Scientist: The target is the nucleotidyltransferase substrate binding subunit from Desulfobacterales: MEIDRQRIETYLDEIANEAMIIRSALEKSNEDIAKSPLVLRGLKYSIVLISEAIANVLQHILAKKNHVSISGYTQCFTKAKDHNIISEKLFDQLKPFSSFRNMLVHQYWRIDDKIFLANLREGIDDFQLFIKEILEIVLAND

The starting minibinder is: SYSPEIEREVIARIERDIKRLRSGSDIANAFMEVLESIKENPDPEERLRKLEALLEFVERIEARQAQ

The two are predicted to dock like this:
């Protein structure tokens, strides 16, 4: 019935750890990153890890607090916005990463690395905002 | 029950414990933002409840990171 705080804590810490790895890599220019396939793969993997952690957090809160069943990754984000778990601003800012996660997981599409890096630089602070908004939800219901 | 002295002590513990987290991490920064938001809550009993819950959260993250 109640939110499992240990589960939330694990995912939020993982998001923060991966964001730290991303911030470190972004100290390099996009040109230098593009020349380093391992760094680029690492950034893509970090986005998959973050996106999965976000979905797990949202799915858990939706199930326990709102009694909503989730089918699929994209539905998780839309439902979280509709139930005010995340703000519309944050929902809009996370859309590119949801799209990248789907592309990376399904391996149907070649990702444009310039667009990926541009979105990553523009959105890196959105993960901190996600952590903040989730903490506010968890504390409001205690 | 609410006590201004207890509230100040809990805030000081939260701030001290956040400093022991990885410096500049997104979760440490998020904790500080949430702490500042709680301080703006005009209801002192709700404010203290949230501060105590936040302290527990920070302490569990700190313990987790120490492993």
């Amino acid at each position: 019935m109640e939110i499992d705080r240990q589960r939330i804590e694990t995912y939020l810490d993982e998001i923060a750890n991966e964001a730290m790895i991303i911030r470190s890599a972004l100290e390099k220019s996009n040109e230098d990153i593009a020349k380093s396939p391992l760094v680029l793969r690492g950034l893509k993997y970090s986005i998959v890890l973050i996106s999965e952690a976000i979905a797990n957090v949202l799915q858990h809160i939706l199930a326990k607090k709102n009694h909503v069943s989730i089918s699929g990754y994209t539905q998780c984000f839309t439902k979280a916005k509709d139930h005010n778990i995340i703000s519309e601003k944050l929902f809009d800012q996370l859309k590119p990463f949801s799209s990248f996660r789907n592309m990376l997981v399904h391996q149907y599409w070649r990702i444009d690395d310039k667009i990926f890096l541009a979105n990553l630089r523009e959105g890196i602070d959105d993960f901190q905002l996600f952590i903040k908004e989730i903490l506010e939800i968890v504390l409001a219901n205690d | 029950s609410y006590s201004p002295e207890i509230e100040r002590e809990v805030i000081a513990r939260i701030e001290r414990d956040i400093k022991r987290l990885r410096s500049g991490s997104d979760i440490a920064n998020a904790f500080m933002e949430v702490l500042e938001s709680i301080k703006e809550n005009p209801d002192p009993e709700e404010r203290l409840r949230k501060l105590e819950a936040l302290l527990e959260f920070v302490e569990r993250i700190e313990a987790r990171q120490a492993q």

How does it sit?

Colleague: All structures and outcomes here are computed predictions about the interface, not measurements. Binder helix 2 lays I27, A30, F31 and V34 against a hydrophobic strip that includes target A16, I131 and L135. Helix 3 faces target R5, E9, D13 and L139. This design is our initial baseline.

Scientist: Binder R22 touches target M20, F31 touches L135, and R49 hydrogen-bonds to the L139 backbone. How does R22->K + F31->H + R49->M change binding?

Colleague: It erodes predicted binding severely, leaving no reliable pose. Methionine cannot donate that hydrogen bond, though any of the three could be responsible.

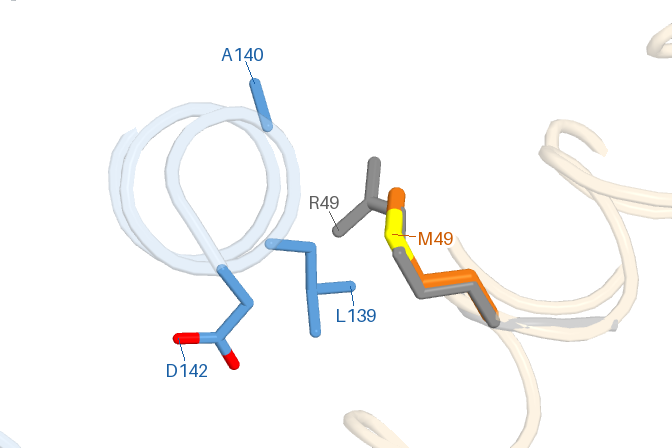
R49->M overlaid on the baseline pose near target L139 and D142, with the old side chain gray, the new orange and the target blue. Only one of the repeated predictions is pictured each time, with dashes for its possible hydrogen bonds; the description keeps to bonds found in a majority of the models.

Scientist: E56 forms a salt bridge with target R5, and R60, also near R5, forms one with E9. What happens with E56->S + R60->L?

Colleague: Binding probably deteriorates sharply. The model cannot place this mutant with confidence, perhaps because both charge pairs are gone.

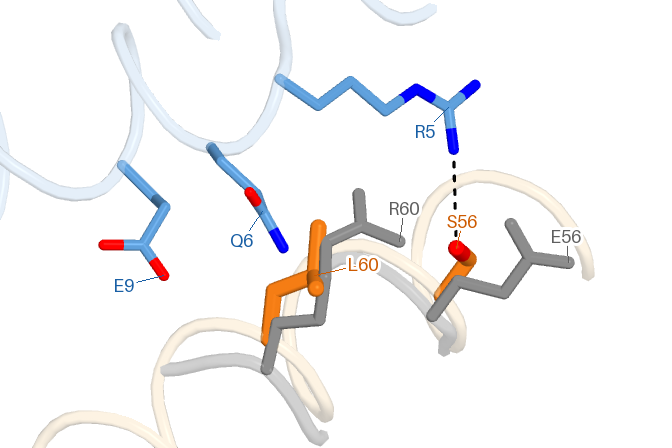
E56->S + R60->L beside target R5, Q6 and E9.

Scientist: A53 meets target D142, L54 meets L139, and R60 pairs with E9. Would A53->V + L54->F + R60->E hurt the grip?

Colleague: Yes, it is predicted to weaken greatly, with no dependable pose. Glutamate could repel target E9, or the bulkier side chains could crowd the interface.

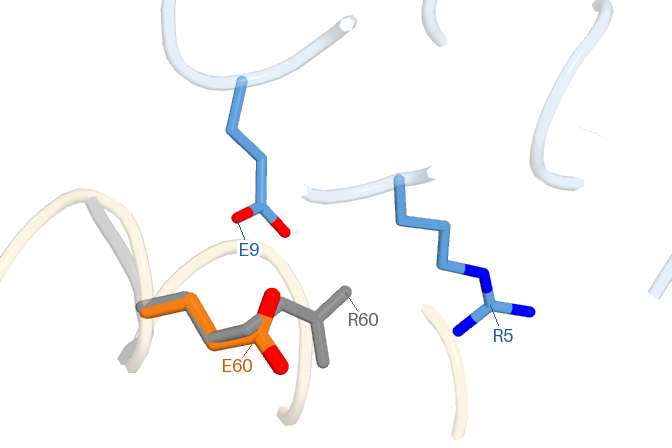
R60->E overlaid on the baseline pose near target R5 and E9.

Scientist: A30 nestles against target I131 and K132, R64 touches T10 and pairs with D13, and Q65 hydrogen-bonds to D13. What does A30->F + R64->K + Q65->Y do?

Colleague: It cuts predicted binding drastically, and placement becomes uncertain. A ring may not fit where alanine sat.

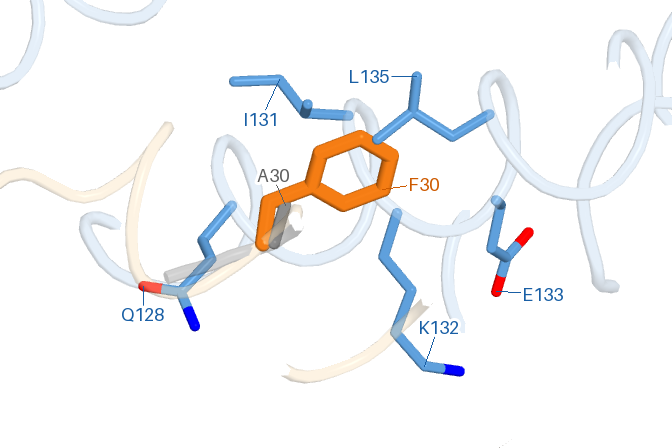
A30->F overlaid on the baseline pose near target I131 and K132.

Scientist: I27 rests on target L12, A16 and I131, beside A30. What happens with I27->F + A30->I?

Colleague: Binding probably declines. F27 adds target D13 and I30 adds Q128, but binder N29 loses Q128 and D26 loses A16. Extra bulk may displace those neighbors.

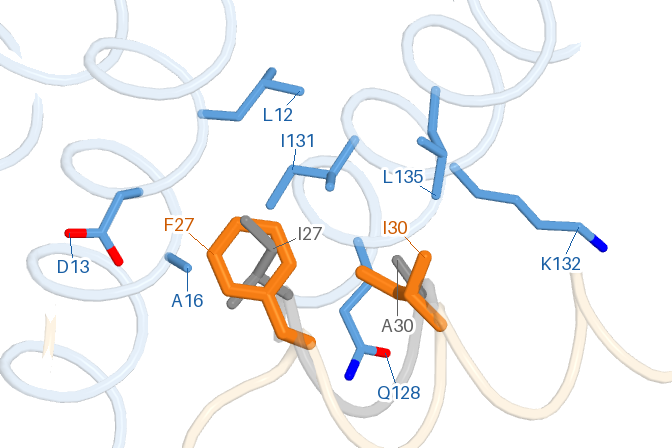
I27->F + A30->I among target D13, A16, Q128 and I131.

Scientist: I38 grazes target L139, while R64 and Q65 engage D13. Would I38->V + R64->Q + Q65->E hurt?

Colleague: Yes, predicted binding weakens. V38 still grazes L139 and Q64 hydrogen-bonds to T10, but the salt bridge is gone and E65 sits near acidic D13, plausibly a poor trade.

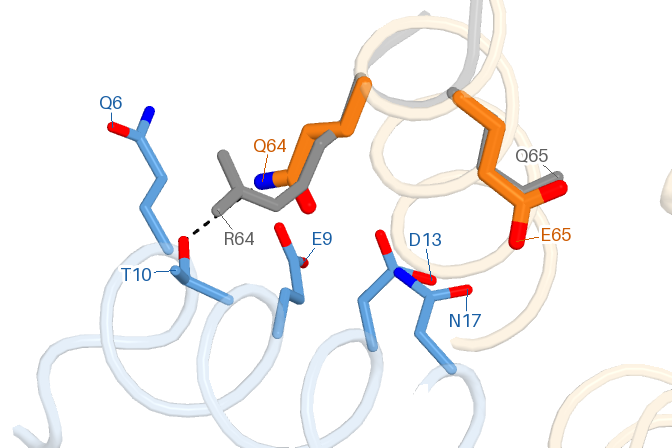
R64->Q + Q65->E beside target T10 and D13.

Scientist: A30 and V34 flank target K132, and F57 contacts E9, L135 and V138. How does A30->P + V34->I + F57->L affect binding?

Colleague: It erodes heavily in the prediction, and no convincing pose emerges. Proline may disrupt helix 2, obscuring the other substitutions' effects.

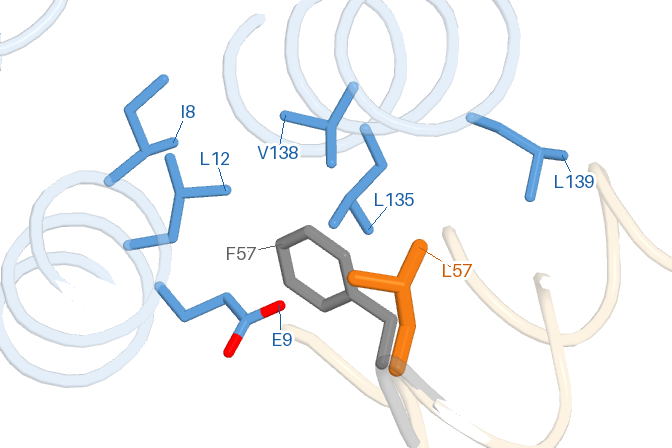
F57->L near target E9, L135 and V138.

Scientist: R22 touches target M20, A30 touches I131, and E33 hydrogen-bonds to Q128. What happens with R22->Y + A30->L + E33->Y?

Colleague: Binding probably falls steeply, with no trustworthy placement. Crowding at position 30 is again a suspect, as is losing that hydrogen bond.

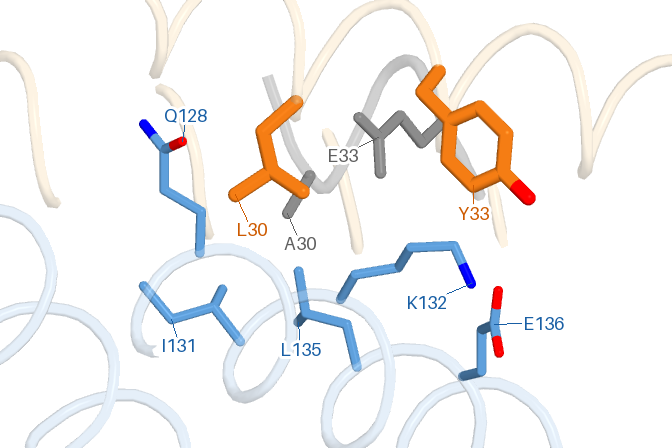
A30->L + E33->Y near target Q128, I131 and K132.

Scientist: Would R22->G + R64->E, at the contacts with target M20, T10 and D13, hurt the grip?

Colleague: Yes, predicted binding is much weaker. G22 loses M20. E64 hydrogen-bonds to T10, but likely repels D13, which arginine attracted.

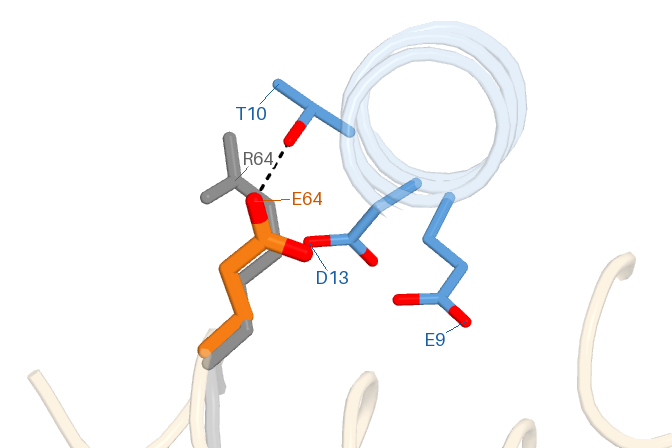
R64->E beside target E9, T10 and D13.

Scientist: D26 touches target A16 and Q128 and pairs with R23, while I38 and R49 reach L139. What does D26->N + I38->Q + R49->S do?

Colleague: It erodes predicted binding badly. N26 keeps only Q128, Q38 loses contact, and S49 merely brushes D142. Binder R64 also loses its salt bridge, so weakened anchoring at several points seems likely.

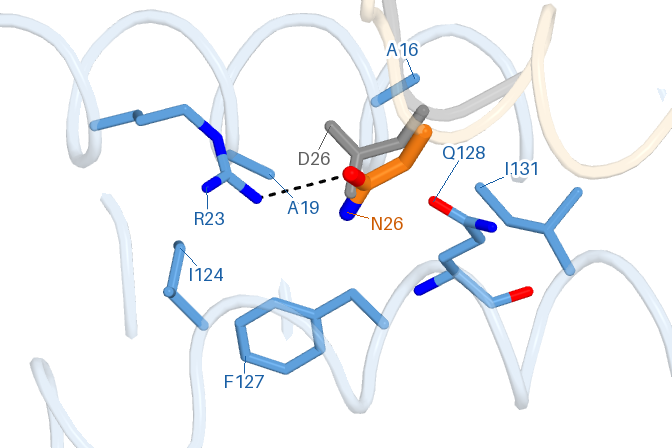
D26->N near target A16, R23 and Q128.

Scientist: F57 lies against target E9, L135 and V138, with R64 and Q65 at D13. What happens with F57->M + R64->M + Q65->E?

Colleague: Binding probably improves, and this becomes the baseline. M57 keeps those contacts and adds L139, while M64 lies along E9 and T10. Flexible nonpolar chains may fit well enough to offset the lost salt bridge and E65's like charge against D13, but none can be credited alone.

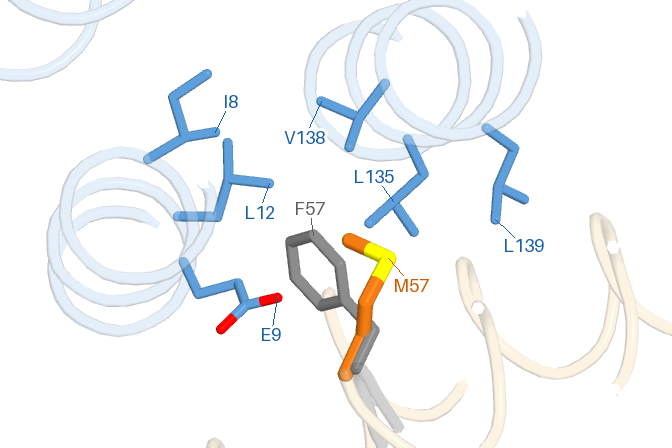
F57->M near target E9, L135, V138 and L139.

Scientist: A30 sits against target I131 and K132, while I38 and A53 skim L139. Would A30->D + I38->T + A53->G hurt?

Colleague: Yes, predicted binding drops greatly, without a credible pose. Burying aspartate beside I131 would be costly, and glycine may loosen helix 3.

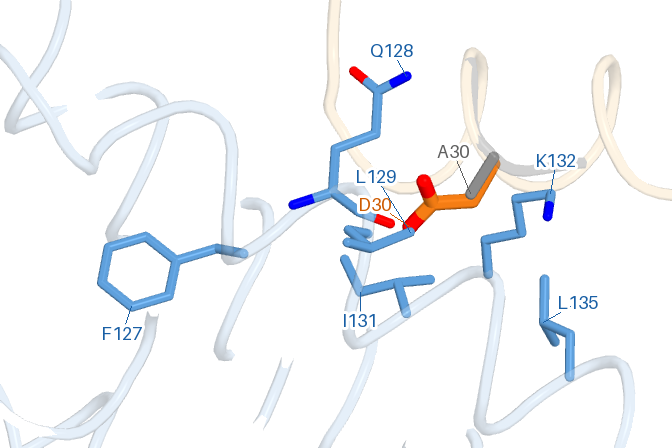
A30->D overlaid on the baseline pose near target I131 and K132.

Scientist: Binder D17, in helix 1, makes no lasting target contact, and I61 touches E9 and D13. How does D17->A + I61->V change binding?

Colleague: It boosts predicted binding, so both carry forward. A17 stays off the target and V61 keeps the same partners. Binder I27 gains D13, while R49 loses its hydrogen bond to L139. The contacts don't clearly explain the gain.

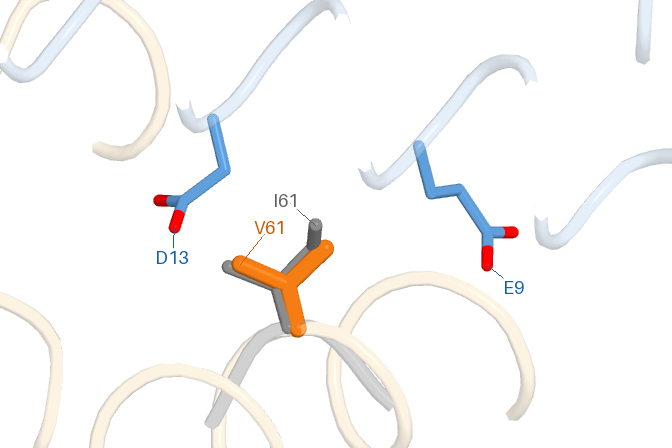
I61->V beside target E9 and D13.

Scientist: N29 hydrogen-bonds to target Q128, F31 touches L135, and K50 grazes L139. What happens with N29->A + F31->Y + K50->R?

Colleague: Binding probably deteriorates sharply. A29 still touches Q128 without the bond, and R50 only skims L139 and A140. Y31 keeps L135, but binder M57 loses it, so the hydroxyl may disturb nearby packing.

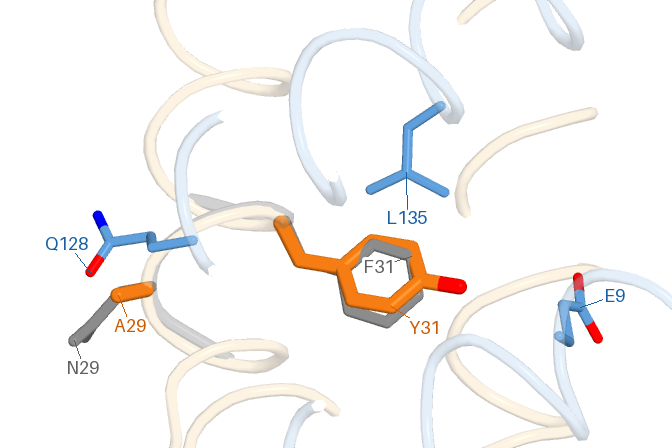
N29->A + F31->Y near target Q128 and L135.

Scientist: D26 pairs with target R23, and M57 covers E9, L135, V138 and L139. Would D26->Y + M57->D hurt?

Colleague: Yes, predicted binding weakens greatly. Y26 reaches A19, I124 and F127 and hydrogen-bonds to R23. D57 pairs with R5, but sits near acidic E9 and abandons the hydrophobic patch, which probably outweighs the additions.

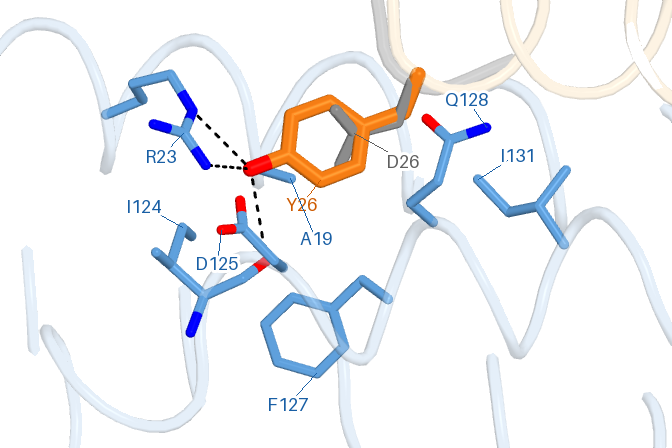
D26->Y near target A19, R23, I124 and F127.

Scientist: R22 now pairs with target D13 besides touching M20, F31 touches L135, and E65 lies against D13. What does R22->Q + F31->Y + E65->R do?

Colleague: It erodes predicted binding severely. R65 pairs with D13 and hydrogen-bonds to N17, but Q22 keeps only M20. Binder M57 loses L135 and V61 loses D13, as in the earlier Y31 mutant, which casts suspicion on tyrosine.

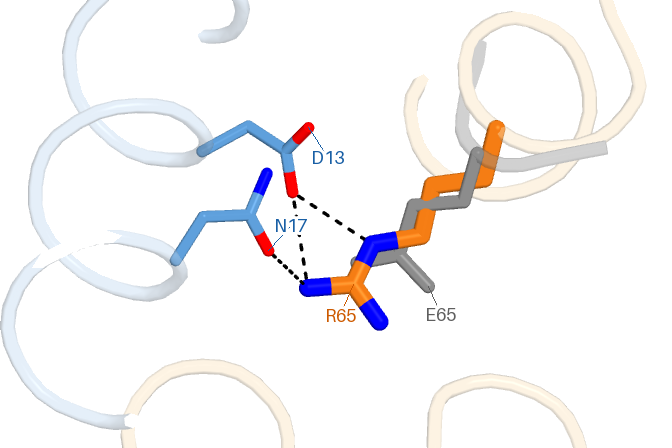
E65->R beside target D13 and N17.

Scientist: Binder R20 has no stable target contact, and A53 brushes R5 and L139. What happens with R20->K + A53->I?

Colleague: Binding probably stays level, so the baseline stands. K20 remains off the target. I53 settles against L139 and D142, but binder M57 loses L135, perhaps canceling the benefit.

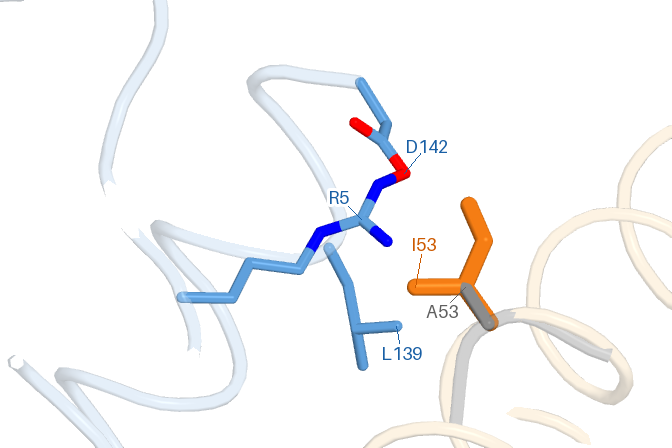
A53->I near target R5, L139 and D142.

Scientist: Binder A28, like R20, lacks a steady partner, and A53 still skims target L139. Would R20->K + A28->R + A53->I hurt?

Colleague: No, predicted binding improves, making this the baseline. I53 rests on L139. A28->R is the sole difference from the previous mutant, yet R28 makes no steady target contact. It may act through the nearby loop: binder S23 now hydrogen-bonds to D13 and, backbone to backbone, to N17, while R22 releases D13 and M20.

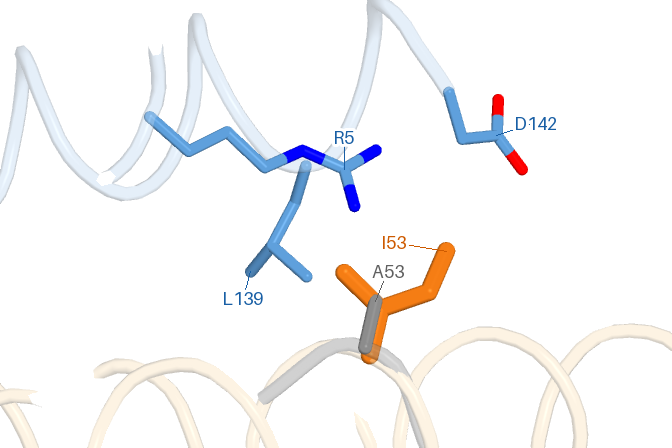
A53->I beside target R5, L139 and D142.

Scientist: Which design comes out best overall?

Colleague: That one, with a confident pose and far better predicted binding than the start. It carries D17->A + R20->K + A28->R + A53->I + F57->M + I61->V + R64->M + Q65->E.

Its sequence is: SYSPEIEREVIARIERAIKKLRSGSDIRNAFMEVLESIKENPDPEERLRKLEILLEMVERVEAMEAQ

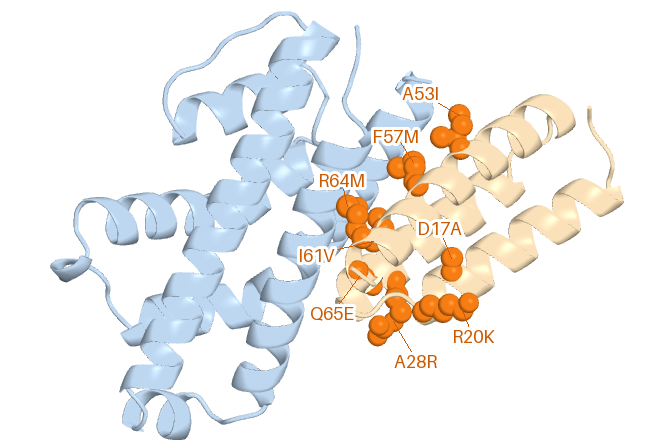
The final complex, with the target pale blue, the binder pale orange and substituted side chains as orange spheres.

Scientist: What does this target want from a binder?

Colleague: The predictions favor nonpolar cover for target A16, I131, L135, V138 and L139, supplied by binder I27, a small A30, F31, V34, I53 and a flexible M57. Around that, they favor acidic D26 for target R23, basic R60 for E9, and hydrogen bonds from E33 to Q128 and from S23 to D13 and N17. V61 and M64 suit the surface around target E9.

They disfavor bulk, proline or charge at binder position 30, polar groups on the ring at 31, and acids at 57, 60 or 64. Because substitutions came in groups, these preferences are inferences, and added contacts alone do not ensure better predicted binding.